# Substitutions in a minibinder against a Mutator family transposase

The target is a Mutator family transposase from Alphaproteobacteria, possibly a single domain of it.

Target sequence: MDRKDTALEAVLEQLIEHGPGEIASVFARAFELAMQIERERFLGASHYERTPERHGYANGYKPKRIDTPAGTVSVQVPKTAGHGEEPFYPQSLERGRRSVRSVMLAVAEMYVKGVSTRDAEAVMREFGIESLSSSQVSRAAKLLDDELEAWRNRSLGQVKWHCQVDGVMEGR

Starting binder sequence: GLSKKERELIEAENDYNNRYQIISAIMKEIIENADGKKDKKKYEEMEKDAHRRLYPVYMRRVRRILQ

A model of the two together, with the target as the first chain:
């Protein structure tokens, strides 16, 4: 049996029995990366101001719920501080909301065929992030590859841990 | 407004349609990139089988809602 066919059978079984929730999760992580890159660009663009207070700095995240065809997912939206009266608002947040379906389909395709640098660039472009450096492309591709591998490993574990019993779970 | 059962039935149908569409999109891509007629036919059968297996999962959800 071809390893590609085995991976395909696994993703189909996951979609049939459990739905596309894992696809939505990978989408959310890629979405967060796009917003993080945008924050990095925002902070870097202010880098040339004369005082440190004008540069601003990363100041954690604010959770936000995004509706997807697989249900609602939570994304960590990056925040800044110290940039005066103009707060950072990621433009990729609006693009990502409009691109949910197309990115989720790309994620499912990459589950089967693997992640290329071209795929990573296309996903980031859907979020409105263009002109990625080679390190940013590698970072996006690695994130997608790591998330898809984690999903593959969870799918194998889900088969073992389907424990619906009379209101009491075994081993608890 | 919609009753709780009506909302649950709409959600079940939307979920079924979403799973159906995602399976179809994945299989379309794989079939378009298949090497030769034998592999293409194999993947077409896998798609039909996946759609056939999806419907009972959806109907089990519908039956639970209507109980």
């Amino acid at each position: 049996m071809d390893r590609k066919d085995t991976a395909l059978e696994a993703v189909l079984e996951q979609l049939i029995e459990h739905g596309p929730g894992e696809i939505a999760s990978v989408f959310a992580r890629a979405f967060e990366l796009a917003m993080q890159i945008e924050r990095e660009r925002f902070l870097g663009a202010s880098h040339y101001e004369r005082t440190p207070e004008r540069h601003g700095y990363a100041n954690g995240y604010k959770p936000k719920r995004i509706d997807t065809p697989a249900g609602t997912v939570s994304v960590q939206v990056p925040k800044t501080a110290g940039h005066g009266e103009e707060p950072f608002y990621p433009q990729s947040l609006e693009r990502g909301r409009r691109s949910v379906r197309s990115v989720m389909l790309a994620v499912a395709e990459m589950y089967v065929k693997g992640v290329s640098t071209r795929d990573a660039e296309a996903v980031m472009r859907e979020f409105g992030i263009e002109s990625l450096s080679s390190s940013q492309v590698s970072r996006a591709a690695k994130l997608l590859d790591d998330e898809l591998e984690a999903w593959r490993n969870r799918s194998l574990g889900q088969v073992k841990w389907h424990c619906q019993v009379d209101g009491v779970m075994e081993g608890r | 407004g919609l009753s709780k059962k009506e909302r649950e039935l709409i959600e079940a149908e939307n979920d079924y349609n979403n799973r159906y569409q995602i399976i179809s999109a994945i299989m379309k891509e794989i079939i378009e990139n298949a090497d030769g007629k034998k592999d293409k036919k194999k993947y077409e059968e896998m798609e039909k089988d996946a759609h056939r297996r999806l419907y009972p999962v959806y109907m089990r959800r519908v039956r639970r809602i209507l109980q």

All structures and binding outcomes here come from computer predictions, with nothing measured at the bench.

## Ile30Val

The starting design is our first template, meaning the best design so far. Its Ile30, in helix 1, rests against the target's Leu8 and Val112. With Ile30Val, the predicted association with the target is on par with the template's. The shorter valine keeps Leu8 and loses Val112, so that contact seems dispensable. The template is unchanged.

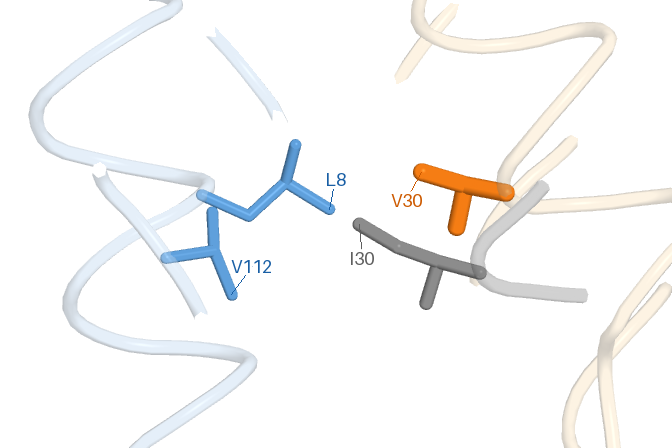
Ile30Val beside the target's Leu8 and Val112, with the old side chain in gray, the new one in orange and target residues in blue. These views use one predicted model apiece and draw its polar contacts as dashes; the discussion ignores those that don't recur across predictions.

## Asn18Gln + Arg19Pro + Glu29Gln

In helix 1, the binder's Asn18 and Arg19 hydrogen bond to the backbone of the target's Pro69 and Ile16, respectively, while Glu29 sits near the like-charged target Glu109. This mutant is predicted to bind far less avidly than the template and is dropped. It has no reliable modelled position on the target. Proline could disrupt the helix and remove arginine's hydrogen bond, but no single substitution can be blamed.

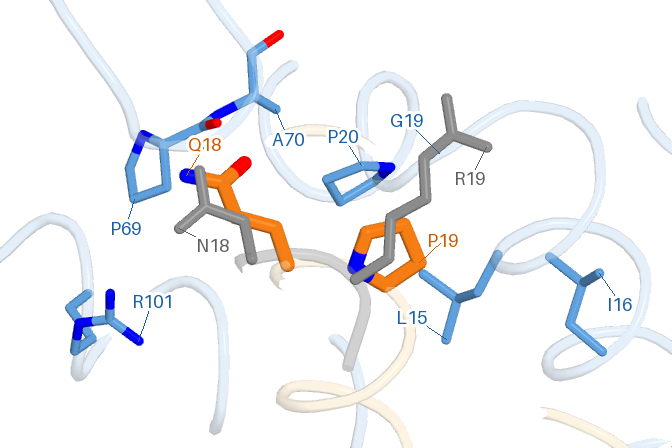
Arg19Pro and Asn18Gln, laid onto the template's pose near the target's Ile16, Gly19 and Pro69.

## Leu54Met

Leu54, in the binder's helix 2, only grazes the target's Ile16. With Leu54Met, the computed affinity stays about where it was. The flexible methionine settles against Ile16, as does the binder's Ala50, but this extra packing apparently adds little. The template keeps leucine.

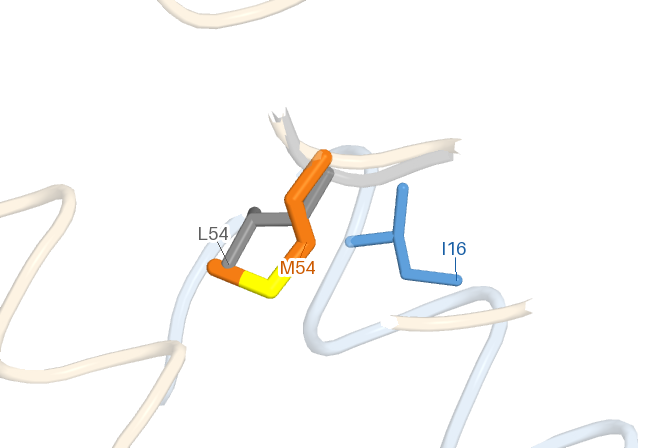
Leu54Met next to the target's Ile16.

## Lys37Glu + Met46Lys + Arg53Leu

Along the binder's helix 2, Lys37 has no lasting target contact, Met46 lies against the target's Leu8 and Glu9, and Arg53 forms a salt bridge with Glu13 while touching Ile16. The mutant shows much poorer predicted binding and is discarded. No dependable pose emerges. Placing a charge beside Leu8 and removing the salt bridge are both plausible costs, though this mutant cannot separate them.

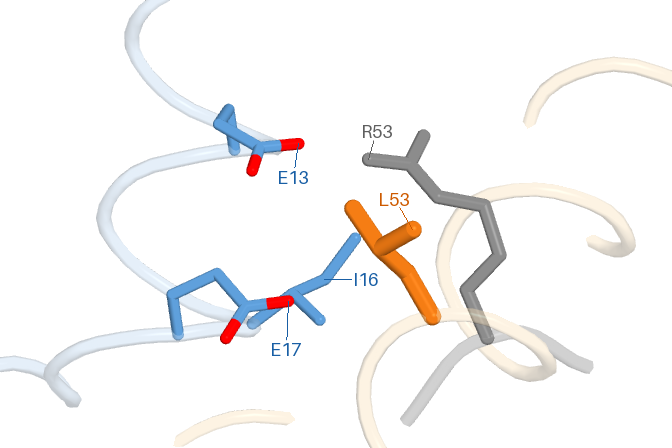
Arg53Leu, laid onto the template's pose by the target's Glu13, Ile16 and Glu17.

## Leu54Tyr

Here the binder's Leu54, in glancing contact with the target's Ile16, becomes aromatic. The modelled association is strongly disfavored relative to the template, so leucine stays. The mutant finds no convincing placement. Since both leucine and methionine fit, tyrosine's rigid, hydroxyl-bearing ring may be too bulky or too polar for this spot.

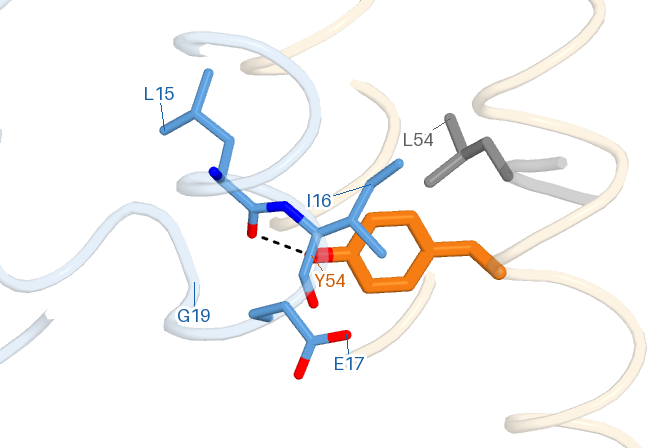
Leu54Tyr near the target's Leu15, Ile16 and Glu17.

## Glu29Tyr

The binder's Glu29 lies close to the target's Glu109, where the negative charges could repel. The Glu29Tyr mutant is expected to bind about as well as the template. Tyrosine removes the charge and leans on the target's Val112 and Lys113, which suggests that neither the repulsion nor the added packing matters much. It is not carried forward.

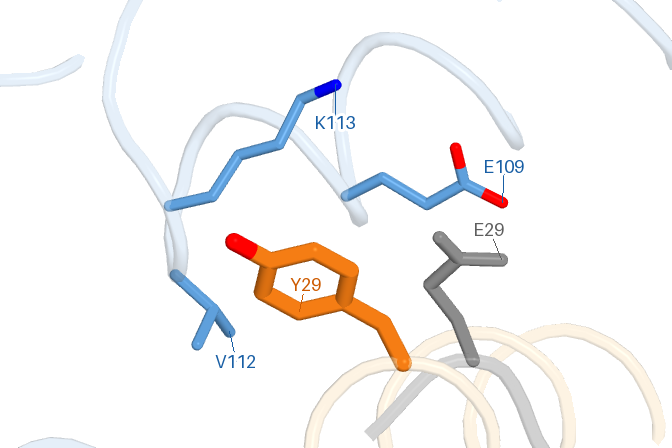
Glu29Tyr among the target's Glu109, Val112 and Lys113.

## Lys42Glu

Lys42, in the binder's helix 2, makes a salt bridge with the target's Asp5. With Lys42Glu, the predicted affinity holds roughly steady. Glutamate makes no persistent target contact, so the bridge seems to be worth little, as is common for charge pairs exposed to water. The template retains lysine.

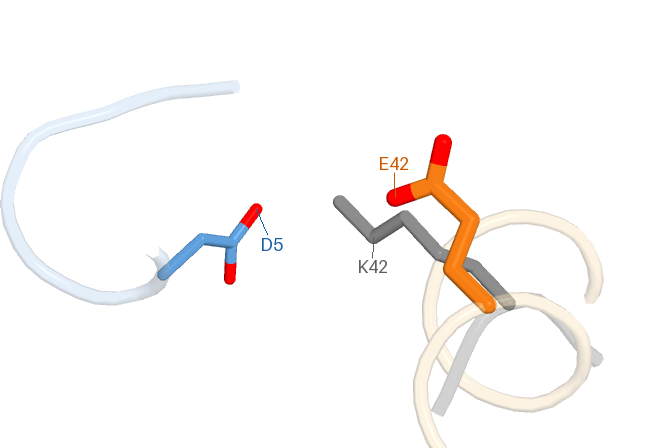
Lys42Glu by the target's Asp5.

## Ile22Phe

The binder's Ile22, in helix 1, touches the target's Leu15 and Pro20. The Ile22Phe mutant shows better predicted binding and becomes the template. Phenylalanine keeps those contacts and extends to the target's Ile23 and Met104. Its broad ring probably fills a hydrophobic pocket that isoleucine only partly occupies.

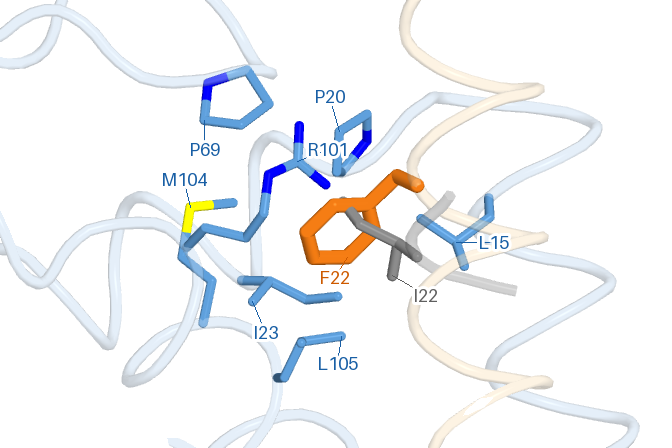
Ile22Phe with the target's Leu15, Pro20, Ile23 and Met104.

## Ala25Trp

One helical turn along, the binder's Ala25 sits against the target's Leu105. With Ala25Trp, the computed association is level with the template's. Tryptophan touches the target's Arg101 as well as Leu105, and the binder's Phe22 picks up Pro69. There seems to be room for bulk here but little reward for it, and alanine stays.

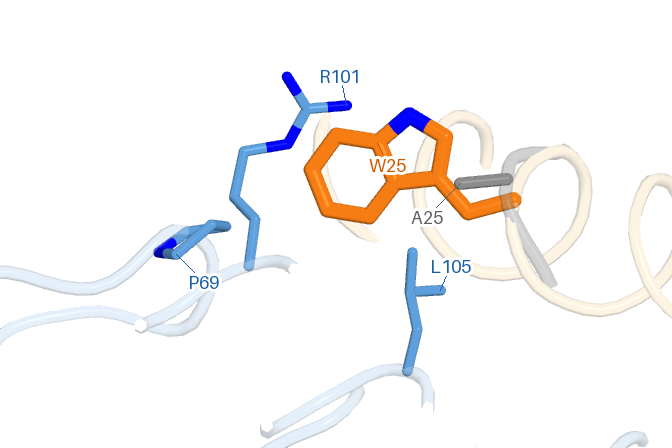
Ala25Trp near the target's Arg101 and Leu105.

## Asn18Ile

The binder's Asn18 rests on the target's loop residue Pro69 and hydrogen bonds to its backbone. The Asn18Ile mutant is predicted to bind far less avidly than the template and is set aside. The binder shifts, with isoleucine touching the target's Pro20, Pro69, Ala70 and Met104. In this template, the lost hydrogen bond may have been holding the binder in register, a job the new hydrophobic contacts do not take over.

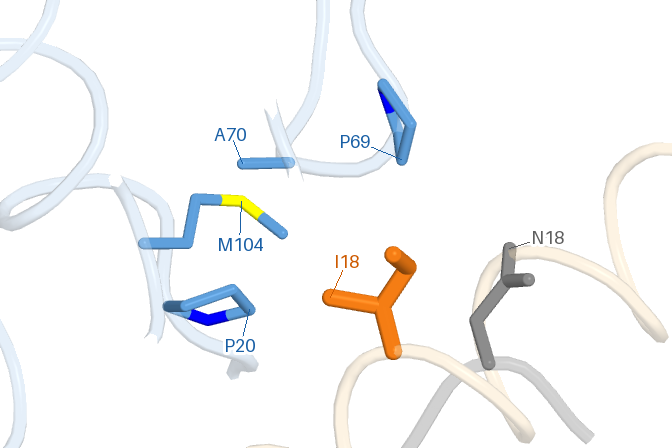
Asn18Ile among the target's Pro20, Pro69, Ala70 and Met104.

## Arg60Trp

Arg60, late in the binder's helix 2, has no regular partner on the target. With Arg60Trp, the modelled affinity is essentially unchanged. Tryptophan finds no partner either, so this position probably lies outside the working interface. Elsewhere, the binder's Glu29 comes to touch the target's Glu109. The template stands.

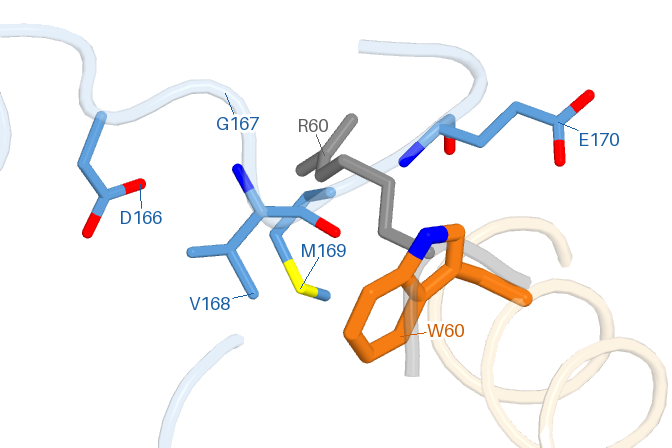
Arg60Trp with the target's stretch from Asp166 to Glu170.

## Asn17Glu

The binder's Asn17, in helix 1, also makes no sustained contact with the target. The Asn17Glu mutant shows improved predicted binding and is the new template. Glutamate stays clear of the target, although the binder's Phe22 gains Pro69. That contact also appeared with Ala25Trp to no benefit, so the contacts do not explain the result. Glutamate may simply stabilize the helix better than asparagine.

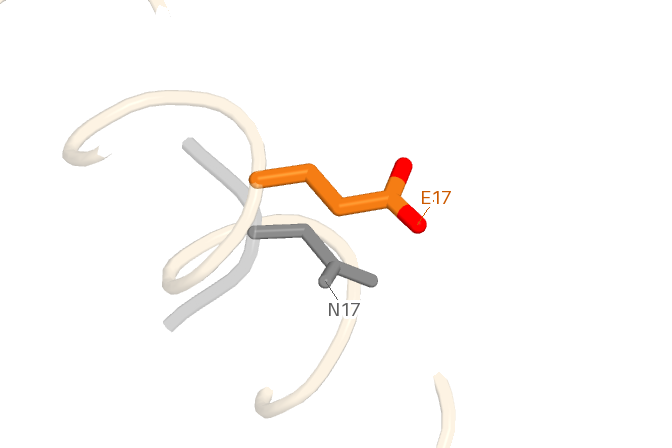
Asn17Glu, with no target residue close enough to be drawn.

## Phe22Ile

The binder's Phe22 now nestles among the target's Pro20, Pro69, Arg101, Met104 and Leu105, and this substitution restores the original isoleucine. The predicted association is disfavored relative to the template. Isoleucine reaches only the target's Leu15 and Pro20, supporting the idea that the ring's reach matters. Phenylalanine is kept.

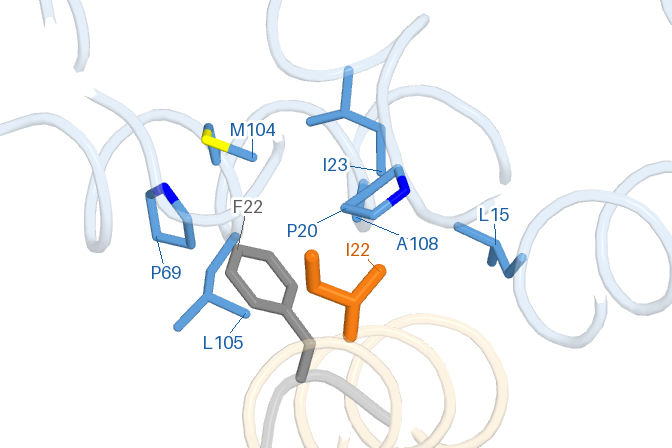
Phe22Ile near the target's Leu15, Pro20, Pro69, Met104 and Leu105.

## Ile30Glu

In the current template, the binder's Ile30 touches just the target's Leu8. The Ile30Glu mutant is expected to bind more avidly and takes over as the template. Glutamate still lies against Leu8 and forms a salt bridge with the target's Lys4, despite approaching the like-charged Glu109, which the binder's Glu29 now touches. This site may suit a side chain with a hydrocarbon stem for Leu8 and a polar tip for the charged surroundings.

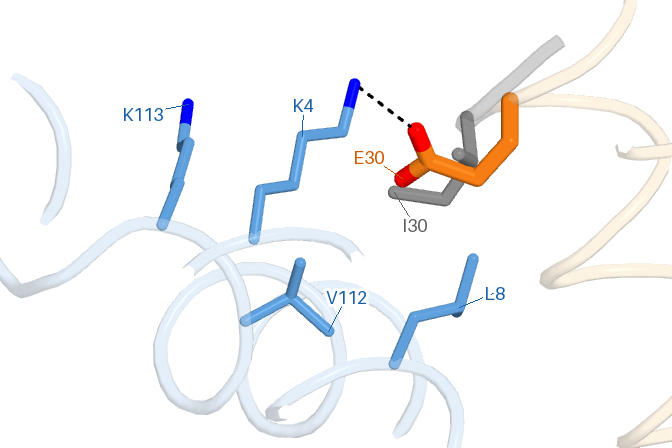
Ile30Glu with the target's Lys4, Leu8 and Val112.

## Arg19Lys + Phe22His + Arg64Phe

The binder's Arg19 hydrogen bonds to the target's Ile16 backbone and touches His18 and Gly19. Its Phe22 occupies the hydrophobic pocket, while Arg64, in helix 2, has no stable target contact. With these substitutions, the computed affinity falls sharply, and none is kept. The binder has no well-defined pose. A smaller, polar ring in the pocket could be responsible, as could the loss of arginine's hydrogen-bonding geometry, but the effects are entangled.

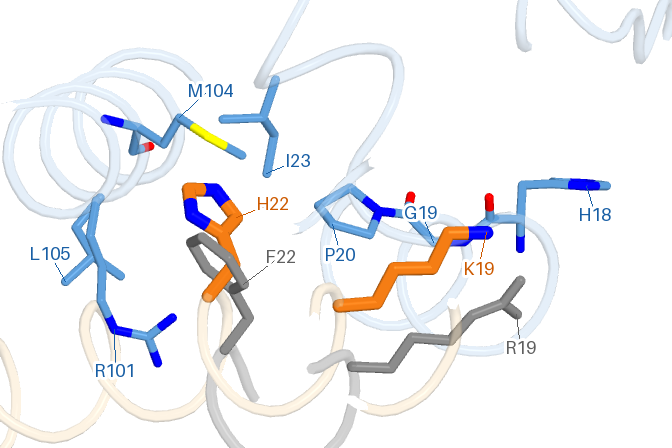
Arg19Lys and Phe22His, laid onto the template's pose near the target's His18, Gly19, Pro20 and Met104.

## Phe22Val

This time the binder's Phe22, in contact with the target's Leu15, Pro20, Pro69, Met104 and Leu105, is changed alone to valine. The mutant shows much weaker predicted binding and is not adopted. Valine holds only Leu15, and a new salt bridge from the binder's Arg60 to the target's Glu17 does not compensate. Predicted binding follows size from valine to isoleucine to phenylalanine, as one would expect if the pocket needs filling.

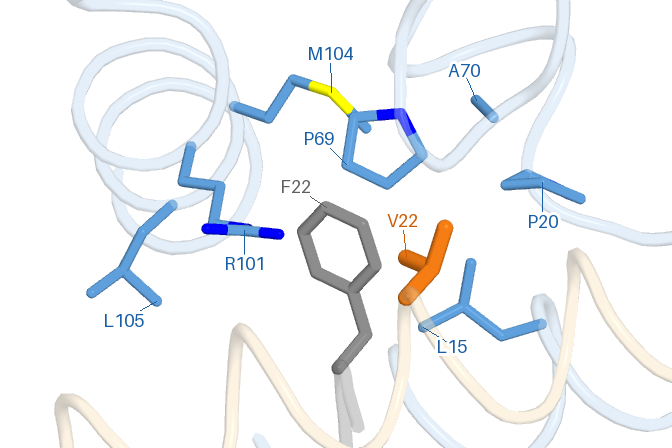
Phe22Val near the target's Leu15, Pro20, Pro69, Met104 and Leu105.

## Asn18Ile + Gln21Ser + Ala25Asp

On one face of the binder's helix 1, Asn18 hydrogen bonds to the target's Pro69 backbone, Gln21 only brushes Arg101, and Ala25 touches Leu105. With all three replaced, the modelled association is favored over the template, and this mutant succeeds it.

Ile18 lies against the target's Pro20 and Pro69. Ser21 hydrogen bonds to the target's Arg101, and Asp25 forms a salt bridge with that arginine while keeping Leu105. The binder's Phe22 also meets Arg101, while its Glu29 stops touching the target's Glu109 and its Glu30 moves away from that charge.

Asn18Ile alone was very costly in an earlier template, so its effect appears to depend on context. The bonds to Arg101 may supply the anchoring that asparagine once gave, although no substitution can be credited individually.

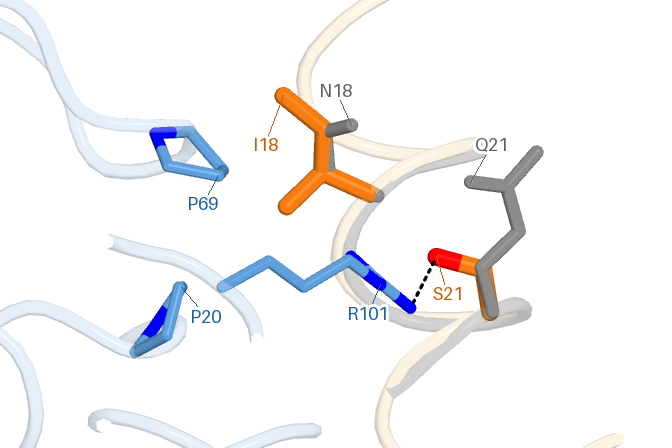
Asn18Ile and Gln21Ser with the target's Pro20, Pro69 and Arg101.

## Glu30Gln

The binder's Glu30 pairs with the target's Lys4 and rests on Leu8. The Glu30Gln mutant is predicted to bind about as well as the template, which remains in place. Glutamine keeps Leu8 and trades the salt bridge for a hydrogen bond to the target's Glu109. Meanwhile, the target's Glu9 gains a salt bridge with the binder's Arg53 and a like-charged neighbor in Asp49. A polar tip at position 30 thus seems sufficient, with or without a charge.

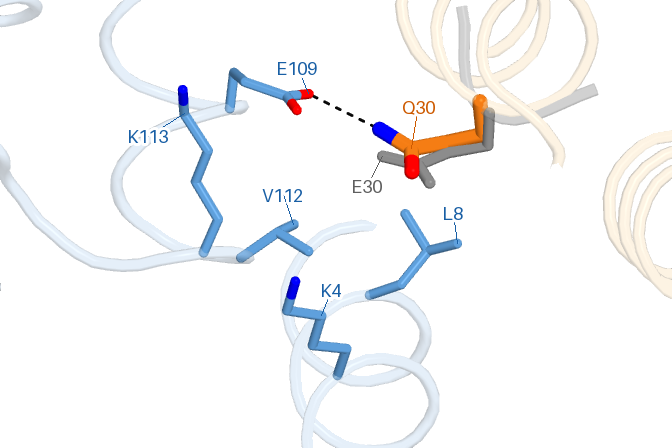
Glu30Gln among the target's Lys4, Leu8 and Glu109.

## The final design

The best design overall carries Asn17Glu + Asn18Ile + Gln21Ser + Ile22Phe + Ala25Asp + Ile30Glu, all in helix 1. It is predicted to bind far better than the starting design, with a confidently modelled interface.

Final binder sequence: GLSKKERELIEAENDYEIRYSFISDIMKEEIENADGKKDKKKYEEMEKDAHRRLYPVYMRRVRRILQ

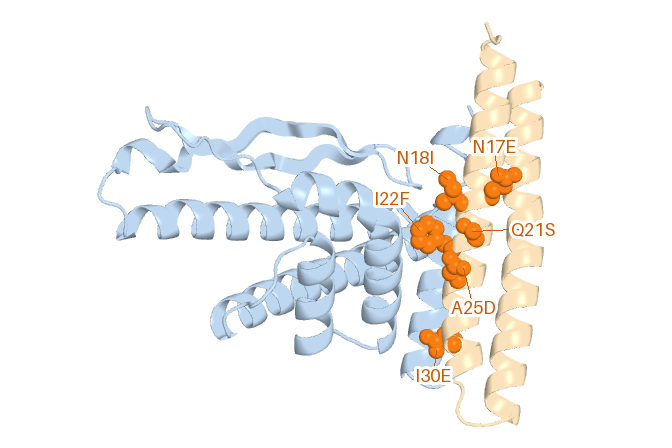
The final complex, with the target in pale blue, the binder in pale orange and the side chains that differ from the start as orange spheres.

## What this target wants from a binder

Most clearly, the predictions favor a large hydrophobic ring at binder position 22, where phenylalanine sits among the target's Leu15, Pro20, Pro69, Arg101, Met104 and Leu105. Around it, they favor Ile18 against the target's prolines together with Ser21 and Asp25 facing Arg101, best treated as a set. Position 30 does well with glutamate or glutamine, lying along the target's Leu8 with a polar tip. Glu17 is also favored, without touching the target.

The rest of the modelled interface was never tested one residue at a time in most cases. The binder's Ile23, Ile26, Met27, Tyr43 and Met46 provide hydrophobic cover for the target's Leu8, Leu12, Leu15 and Ala108. Its Arg19 bonds to the target's Ile16 backbone, and its Arg53 pairs with Glu13. Every mutant that altered Arg19, or Met46 and Arg53, lost its pose, so keeping them is prudent, though other substitutions were always present.

The predictions argue against smaller side chains at binder position 22, against tyrosine at 54, where leucine or methionine fits, and against isoleucine at 18 without its accompanying changes. They are largely indifferent to aromatics at 25, 29 and 60 and to charge reversal at 42.